The site on this DUF4326 domain-containing protein posed a mixed chemical problem. Proline-rich loops and a helix presented aromatic and aliphatic surface, interspersed with backbone groups and bordered by both acidic and basic side chains. A binder had to cover the nonpolar parts without leaving buried polar groups unpaired.

Target sequence: MPERIQQRRTAGWRKPENTVSVARPGPWGNPWRVGQSALIEWPYAAPTGTPVQVREVPVTAVLAVELYRIAIGPAADEVRAELAGKNLMCFCPLDQPCHADVLLEIANG

Starting nanobody (VHH) sequence: QLQLVESGGGLVQAGGSMRLSCAASRNFDSYEMGWHRQAPGKQRELVAKILFTKTDYADSVKGRFTISRDNTKNTVYLQMNSLKVEDTAVYYCAARDMPTIEDYWGQGTQVTVSS

A model of the two together, with the target as the first chain:
């Protein structure tokens, strides 16, 4: 089963085989960063034509992952084509929410 | 903030090819990037856009144009093949910052397709 791996910066650490980085920089990075604010349309992810308003919200780890899930949805076929069967790595601690979990779910589910 | 500079435009014969480049002043990993065009007397229209690895194209250019990006070079490209006189326009590079919903535009580059 493909799994999430914590990418390290320590000397001598090497990327495991069959593993792709989804950290920034790169095409899979999460645009939303914990500790920053984001503007979101409300109602969140409303259908086309629904009146929305823009709200500024603080980005938590949970919110960053949820926003990523919405944004990456239209690219699901590309995610499967490029990432299925591969381990995904990012710097996030394994006990914290990470967009790599979203990508694993889409790629292999 | 983010500055976008287009290059590669010019005069080309119908049936020819041309590649536009858009250099960003800083990393654009958080942006949806795209190309728009405006022909004389017409409204600006989306040509192509890319977010993550997903690309989308206007029907009028599908199969002829390819958008791509190189995040390590902060550059977006538009490869235009099988050009038609109808493709004559000013082409604009555009970026939308996903967290802030801010749009940024380049100054545009003229593409002229002669018959």
């Amino acid at each position: 089963m493909p799994e999430r791996i914590q990418q390290r910066r320590t000397a001598g650490w090497r990327k495991p085989e069959n593993t792709v980085s989804v950290a920034r920089p790169g095409p899979w990075g999460n645009p939303w960063r914990v500790g920053q604010s984001a503007l979101i349309e409300w109602p969140y992810a409303a259908p086309t034509g629904t009146p929305v308003q823009v709200r500024e919200v603080p980005v938590t780890a949970v919110l960053a992952v949820e926003l990523y899930r919405i944004a990456i949805g239209p690219a699901a076929d590309e995610v499967r084509a490029e990432l299925a069967g591969k381990n995904l790595m990012c710097f996030c601690p394994l006990d914290q929410p990470c967009h790599a979990d979203v990508l694993l779910e889409i790629a292999n589910g | 903030q983010l500055q976008l500079v287009e290059s590669g435009g010019g005069l080309v014969q119908a049936g020819g090819s041309m590649r536009l480049s858009c250099a960003a002043s800083r990393n654009f990993d958080s942006y949806e990037m795209g190309w728009h065009r405006q022909a004389p007397g017409k409204q600006r229209e989306l040509v192509a856009k890319i977010l993550f690895t997903k690309t989308d194209y206007a029907d009028s250019v599908k199969g002829r144009f390819t958008i791509s990006r190189d995040n390590t070079k902060n550059t977006v490209y538009l490869q235009m093949n099988s050009l038609k006189v109808e493709d004559t326009a000013v082409y604009y590079c555009a970026a939308r910052d996903m967290p802030t919903i801010e749009d940024y535009w380049g100054q545009g580059t003229q593409v002229t397709v002669s018959s």

All structures were computer models, and the effects on binding were predicted from them rather than measured. Residues are numbered sequentially along each chain, not by an antibody scheme. Each candidate was made from the running best and compared with it.

## Candidate 1: T53K

The calculation favored T53K in CDR2, and it became the running best. T53 had rested against target P27 and W28 and hydrogen-bonded to E82. Lysine kept those neighbors, reached E78 and formed a salt bridge with E82. A longer, positive side chain apparently suited this acidic helix.

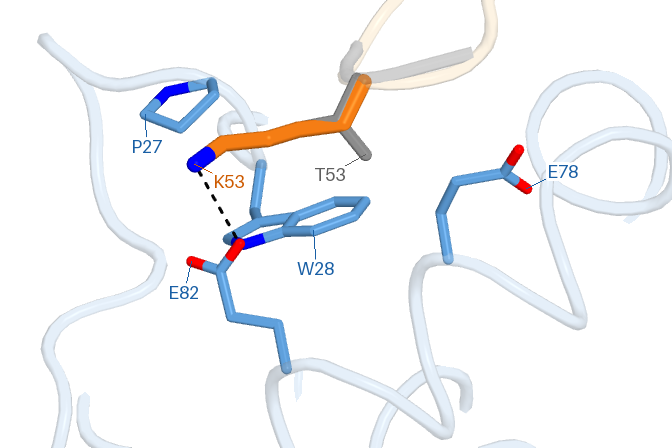
T53K beside target P27, W28, E78 and E82, with the old side chain gray, the new one orange and target residues blue. Dashes in these pictures mark polar contacts in a single prediction; the text counts only contacts that most of the models share.

## Candidate 2: F52R

F52R in CDR2 was strongly disfavored and was dropped. F52 had nestled among target W28, P31, Y68, A71 and I72, whereas the arginine variant could not be placed reliably. Burying a charge in this hydrophobic pocket was the likely obstacle.

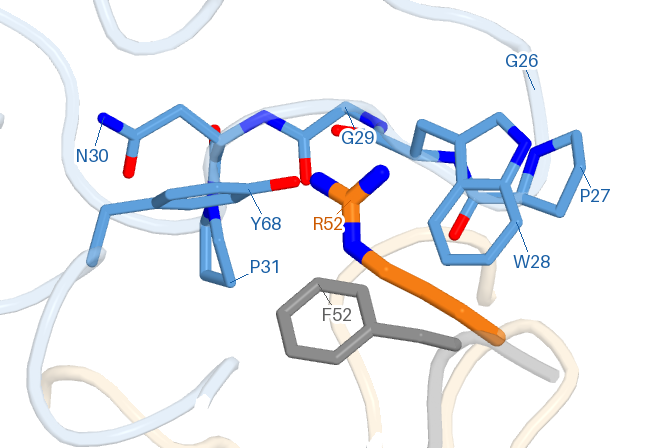
F52R laid onto the earlier pose, near target W28, P31 and Y68.

## Candidate 3: T100N

The CDR3 edit T100N was disfavored, so threonine stayed. T100 had only grazed target L39, while asparagine hydrogen-bonded to the backbone of L39 and I40. However, the pose shifted, and binder M98 lost target P31 and W32. The new bonds and contacts may not have repaid that lost packing.

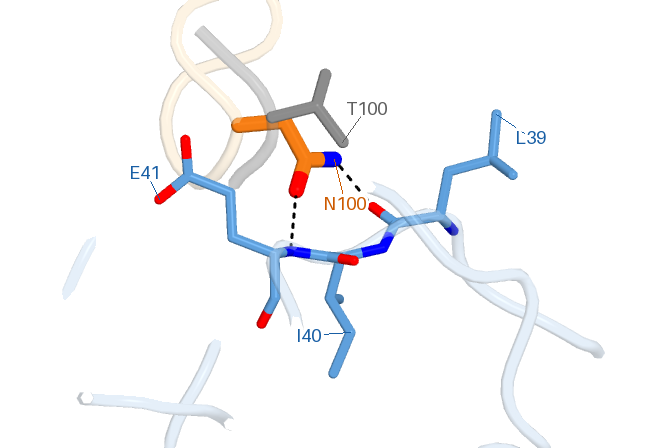
T100N near target L39, I40 and E41, with the old binder laid onto the new pose.

## Candidate 4: P99Y

The calculation disfavored P99Y in CDR3, and proline was retained. P99 had lain against target P31 and W32 and made a backbone-to-backbone hydrogen bond with L39. Tyrosine instead met I40, E41, Y44, L67 and I70, bonding to the E41 backbone. The binder shifted and its M98 lost its packing, suggesting that the large ring did not fit the original arrangement.

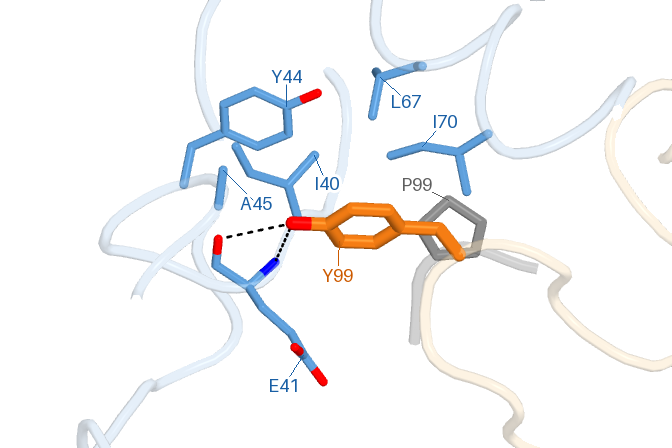
P99Y near target I40, E41, Y44, L67 and I70, with the old binder laid onto the new pose.

## Candidate 5: D29G

D29G in CDR1 was about neutral in the calculation and was not adopted. Aspartate had contacted target P25 and G26 and hydrogen-bonded to the G26 backbone. Glycine hardly reached either, but binder N27 gained contact with target P25, perhaps offsetting the loss.

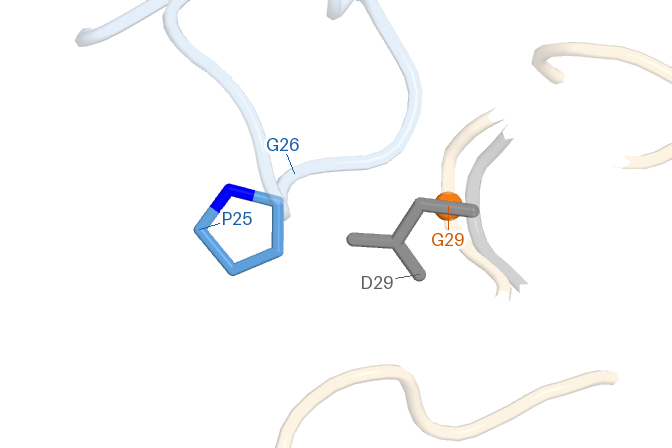
D29G beside target P25 and G26.

## Candidate 6: F52W

Enlarging the CDR2 ring with F52W was disfavored, and F52 stayed. Tryptophan kept all of phenylalanine's partners and added target P27 and a hydrogen bond to the G29 backbone. These contacts did not explain the result, although the larger ring may have crowded the pocket.

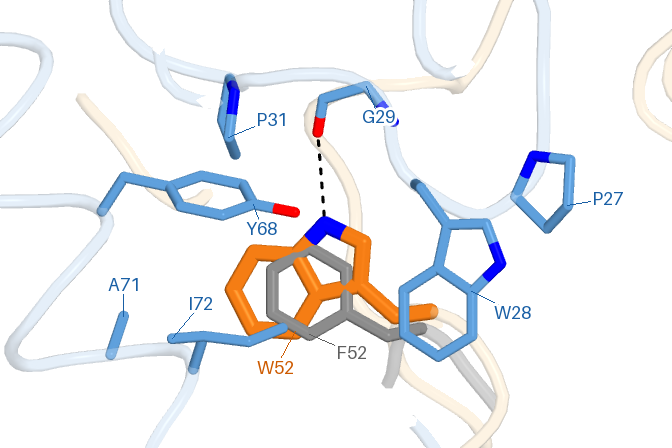
F52W among target P27, W28, G29, P31, Y68, A71 and I72.

## Candidate 7: N27E

N27E in CDR1 was favored by the calculation and joined K53 in the running best. Asparagine had only brushed target R24 and P25, while glutamate formed salt bridges with R24 and R33. The gain probably came from matching this basic patch with a negative charge.

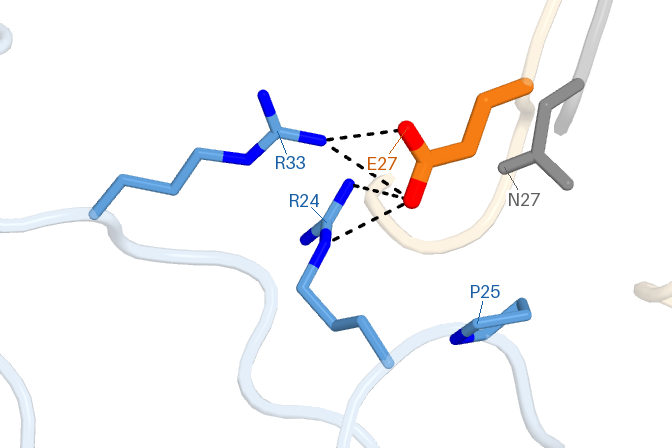
N27E beside target R24, P25 and R33.

## Candidate 8: P99V

The calculation disfavored P99V in CDR3, which was set aside. Valine preserved proline's contacts with target P31, W32 and A38 and the backbone bond to L39. Elsewhere, binder M98 lost target P31, and binder D29 lost its packing against target R24. Proline's rigidity may have helped hold the loop in shape.

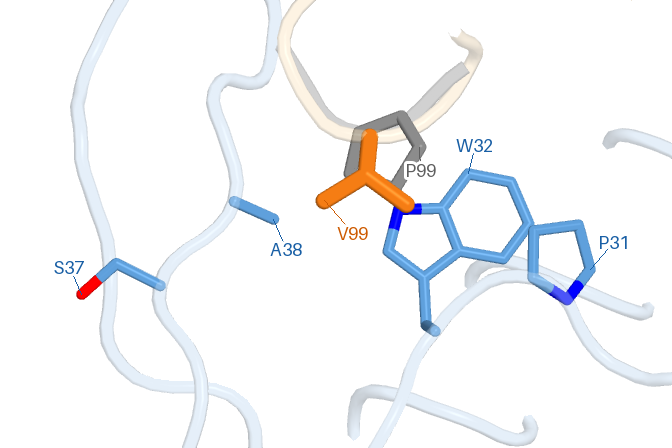
P99V beside target P31, W32, S37 and A38.

## Candidate 9: D29L

D29L in CDR1 was strongly disfavored and was discarded. In the running best, D29 had contacted target P25, formed a salt bridge with R24 and bonded to the G26 backbone. Leucine lay against P31 in a shifted pose, and binder F52 lost its own contact with that proline. Since glycine had been tolerated earlier, nonpolar bulk may have mattered more than the missing polar bonds.

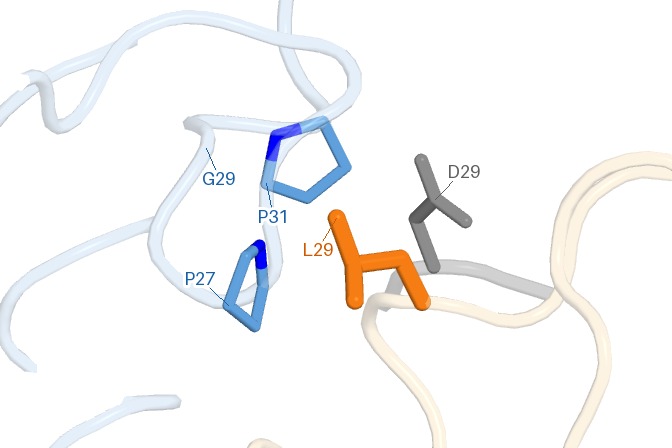
D29L near target P27, G29 and P31, with the old binder laid onto the new pose.

## Candidate 10: F52Y

The calculation showed no real preference for F52Y in CDR2, so phenylalanine remained. Tyrosine kept target W28, Y68, A71 and I72, lost P31 and hydrogen-bonded to the G29 backbone. The pocket seemed to accept a similar ring whose added polarity found a partner.

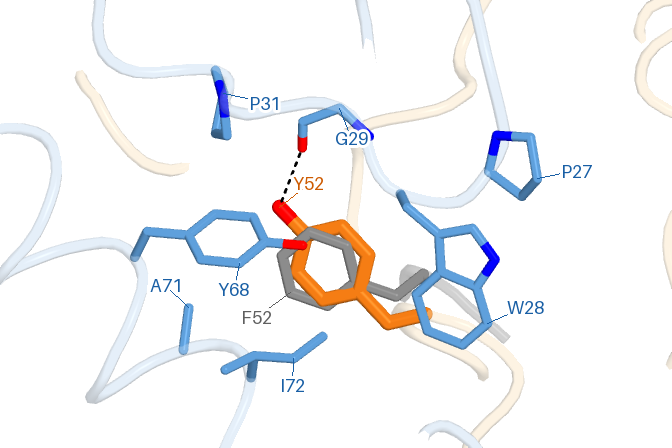
F52Y among target W28, G29, P31, Y68, A71 and I72.

## Candidate 11: P99Y

P99Y, now in a binder carrying E27, was strongly disfavored and was not kept. Tyrosine gave up target P31, W32, A38 and the L39 backbone bond for the surface around I40, E41 and Y44. Binder D29 also lost its packing against target R24 and P25, so the disturbance appeared to spread well beyond CDR3.

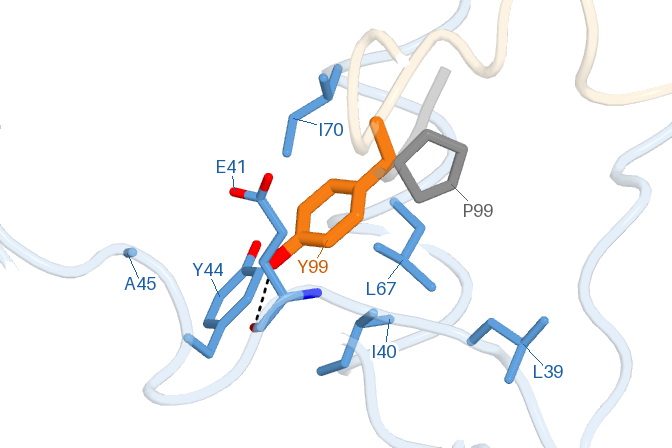
P99Y near target L39, I40, E41 and Y44, with the old binder laid onto the new pose.

## Candidate 12: K53R

The conservative CDR2 edit K53R was favored and carried forward. Like lysine, arginine contacted target P27, W28 and E78 and formed a salt bridge with E82. Binder framework residue T72 gained target P25, while binder K54 lost its packing against target E78. The broader guanidinium group may have fitted better, though the contacts gave no clear reason.

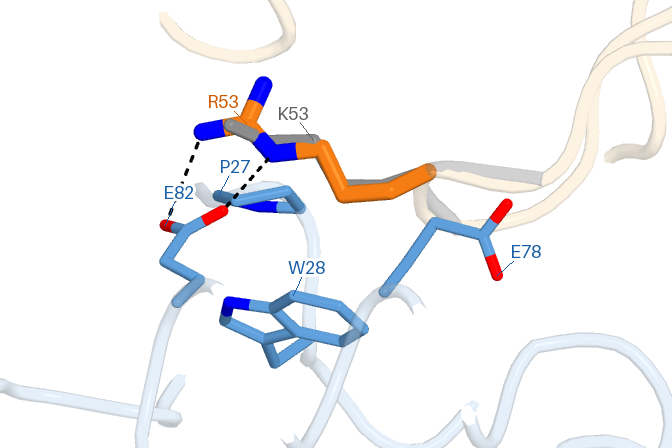
K53R beside target P27, W28, E78 and E82.

## Candidate 13: E27Q

Removing a CDR1 charge with E27Q was disfavored, and E27 stayed. The salt bridges with target R24 and R33 gave way to glancing contact with R24 and P25. Because glutamine is nearly the size of glutamate, this comparison pointed to charge as the useful property.

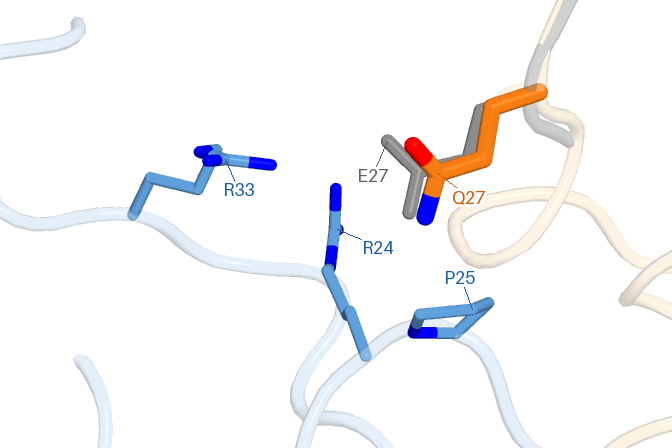
E27Q beside target R24, P25 and R33.

## Candidate 14: F52R

With E27 and R53 in the binder, F52R was again strongly disfavored and dropped. No dependable pose emerged. The salt bridges available elsewhere apparently could not make up for replacing the ring that had sat among target W28, P31, Y68, A71 and I72.

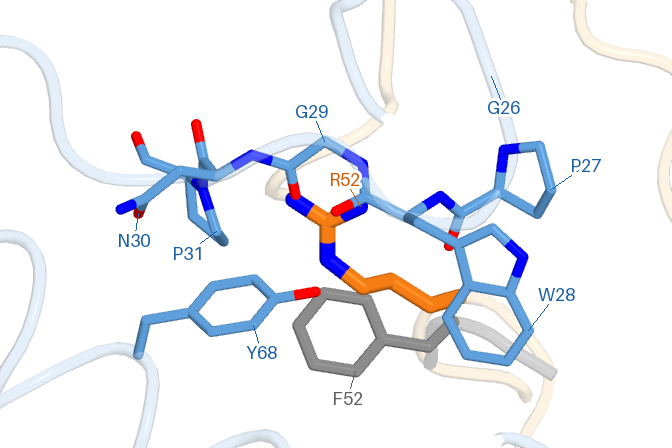
F52R laid onto the earlier pose, near target W28, P31 and Y68.

## Candidate 15: E27M

The calculation strongly disfavored E27M in CDR1, leaving the running best unchanged. Methionine touched target P25 but could not replace the salt bridges with R24 and R33. Binder framework residues N71 and T72 also lost their hold on target G26 and P25, respectively, which may have deepened the penalty.

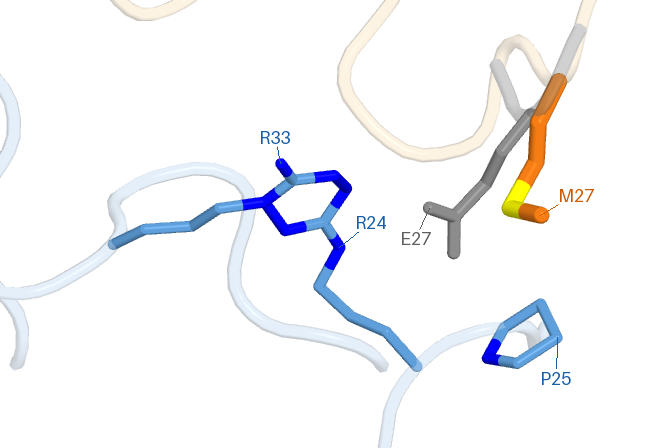
E27M beside target R24, P25 and R33.

## Candidate 16: E27L

E27L was disfavored, and glutamate was again retained. Leucine lost both salt bridges and found no stable target partner. Binder D29 and N71 lost their hydrogen bonds to the target G26 backbone, although N71 gained one to the backbone of target P25. A nonpolar side chain again seemed a poor match for the arginines.

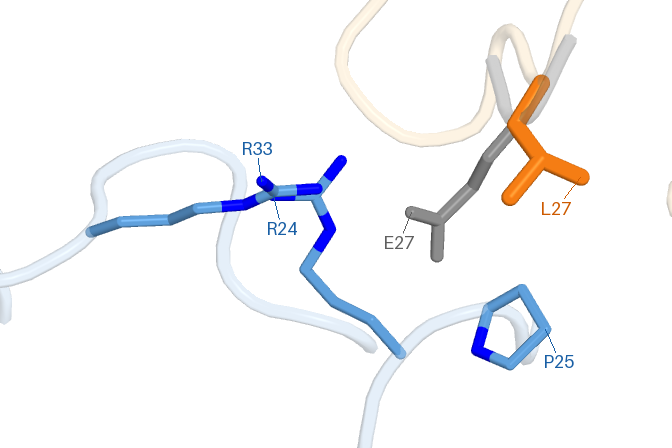
E27L beside target R24, P25 and R33.

## Candidate 17: L51W

L51W in CDR2 was strongly disfavored by the calculation and went no further. Leucine had only skimmed target A71, and the variant gave no trustworthy pose. There may have been too little room for an indole next to binder F52.

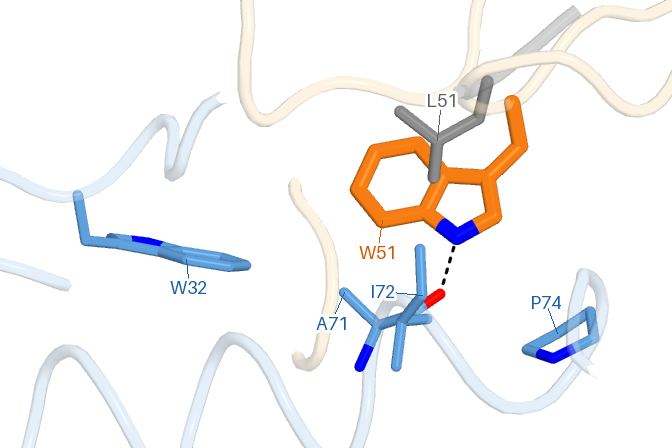
L51W near target W32, A71, I72 and P74.

## Candidate 18: F28I

The calculation favored F28I in CDR1, and it entered the running best. Neither side chain made steady contact with the target, so contacts did not explain the gain. An effect on loop shape between binder E27 and D29 was one possibility.

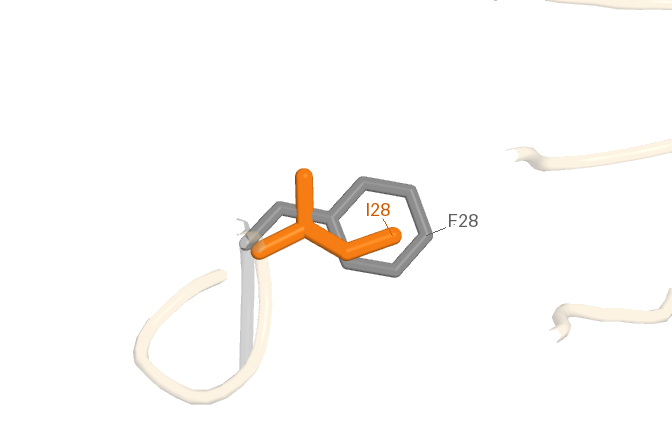
F28I, with no target residue close enough to be drawn.

## Candidate 19: M98F

M98F in CDR3 was strongly disfavored, so methionine stayed. M98 had lain against target P31 and W32, but the variant could not be positioned with confidence. A flexible chain may have followed this surface in a way that a rigid ring could not.

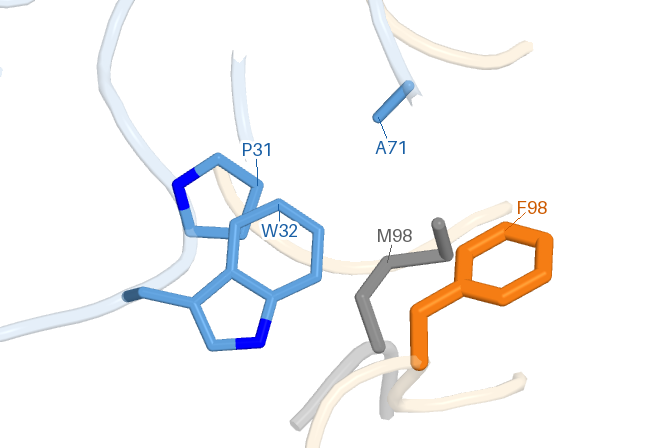
M98F laid onto the earlier pose, near target P31, W32 and A71.

## The resulting design

The overall best was candidate 18, which differed from the start by N27E, F28I and T53R. The calculation strongly favored it over the start, and its interface was predicted with confidence.

Final sequence: QLQLVESGGGLVQAGGSMRLSCAASREIDSYEMGWHRQAPGKQRELVAKILFRKTDYADSVKGRFTISRDNTKNTVYLQMNSLKVEDTAVYYCAARDMPTIEDYWGQGTQVTVSS

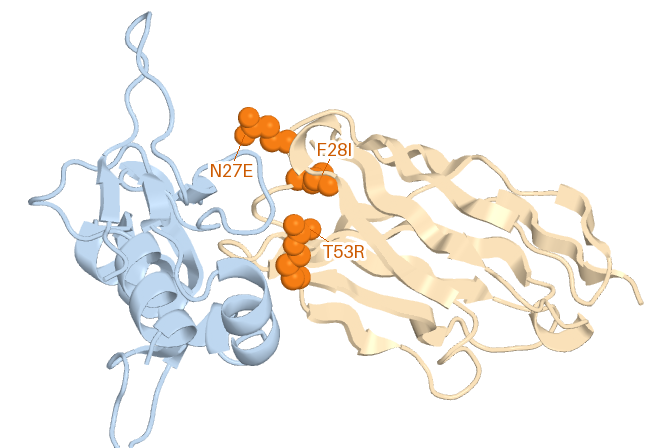
The whole final complex, with the target pale blue, the binder pale orange and the side chains changed by N27E, F28I and T53R as orange spheres.

## What this target wants from a binder

The predictions favored a closely fitted nonpolar center flanked by complementary charges. At the center, binder position 52 needed phenylalanine or tyrosine for the pocket formed by target W28, P31, Y68, A71 and I72. Flexible M98 and rigid P99 in the binder covered target P31 and W32, with P99 also bonding to the target L39 backbone.

On one flank, the predictions favored a positive residue at binder position 53, arginine over lysine, facing target E82. On the other, they favored glutamate at position 27 near target R24 and R33, though only the R33 salt bridge persisted in the final model. Binder position 29 accepted aspartate or glycine, and isoleucine was preferred to phenylalanine at 28.

The changes to avoid, by these predictions, were arginine or tryptophan at binder position 52, aromatic bulk at 51, 98 or 99, valine at 99, leucine at 29 and an uncharged residue at 27. Extra hydrogen bonds that came with a shifted pose and lost central packing, as with asparagine at 100, were also disfavored.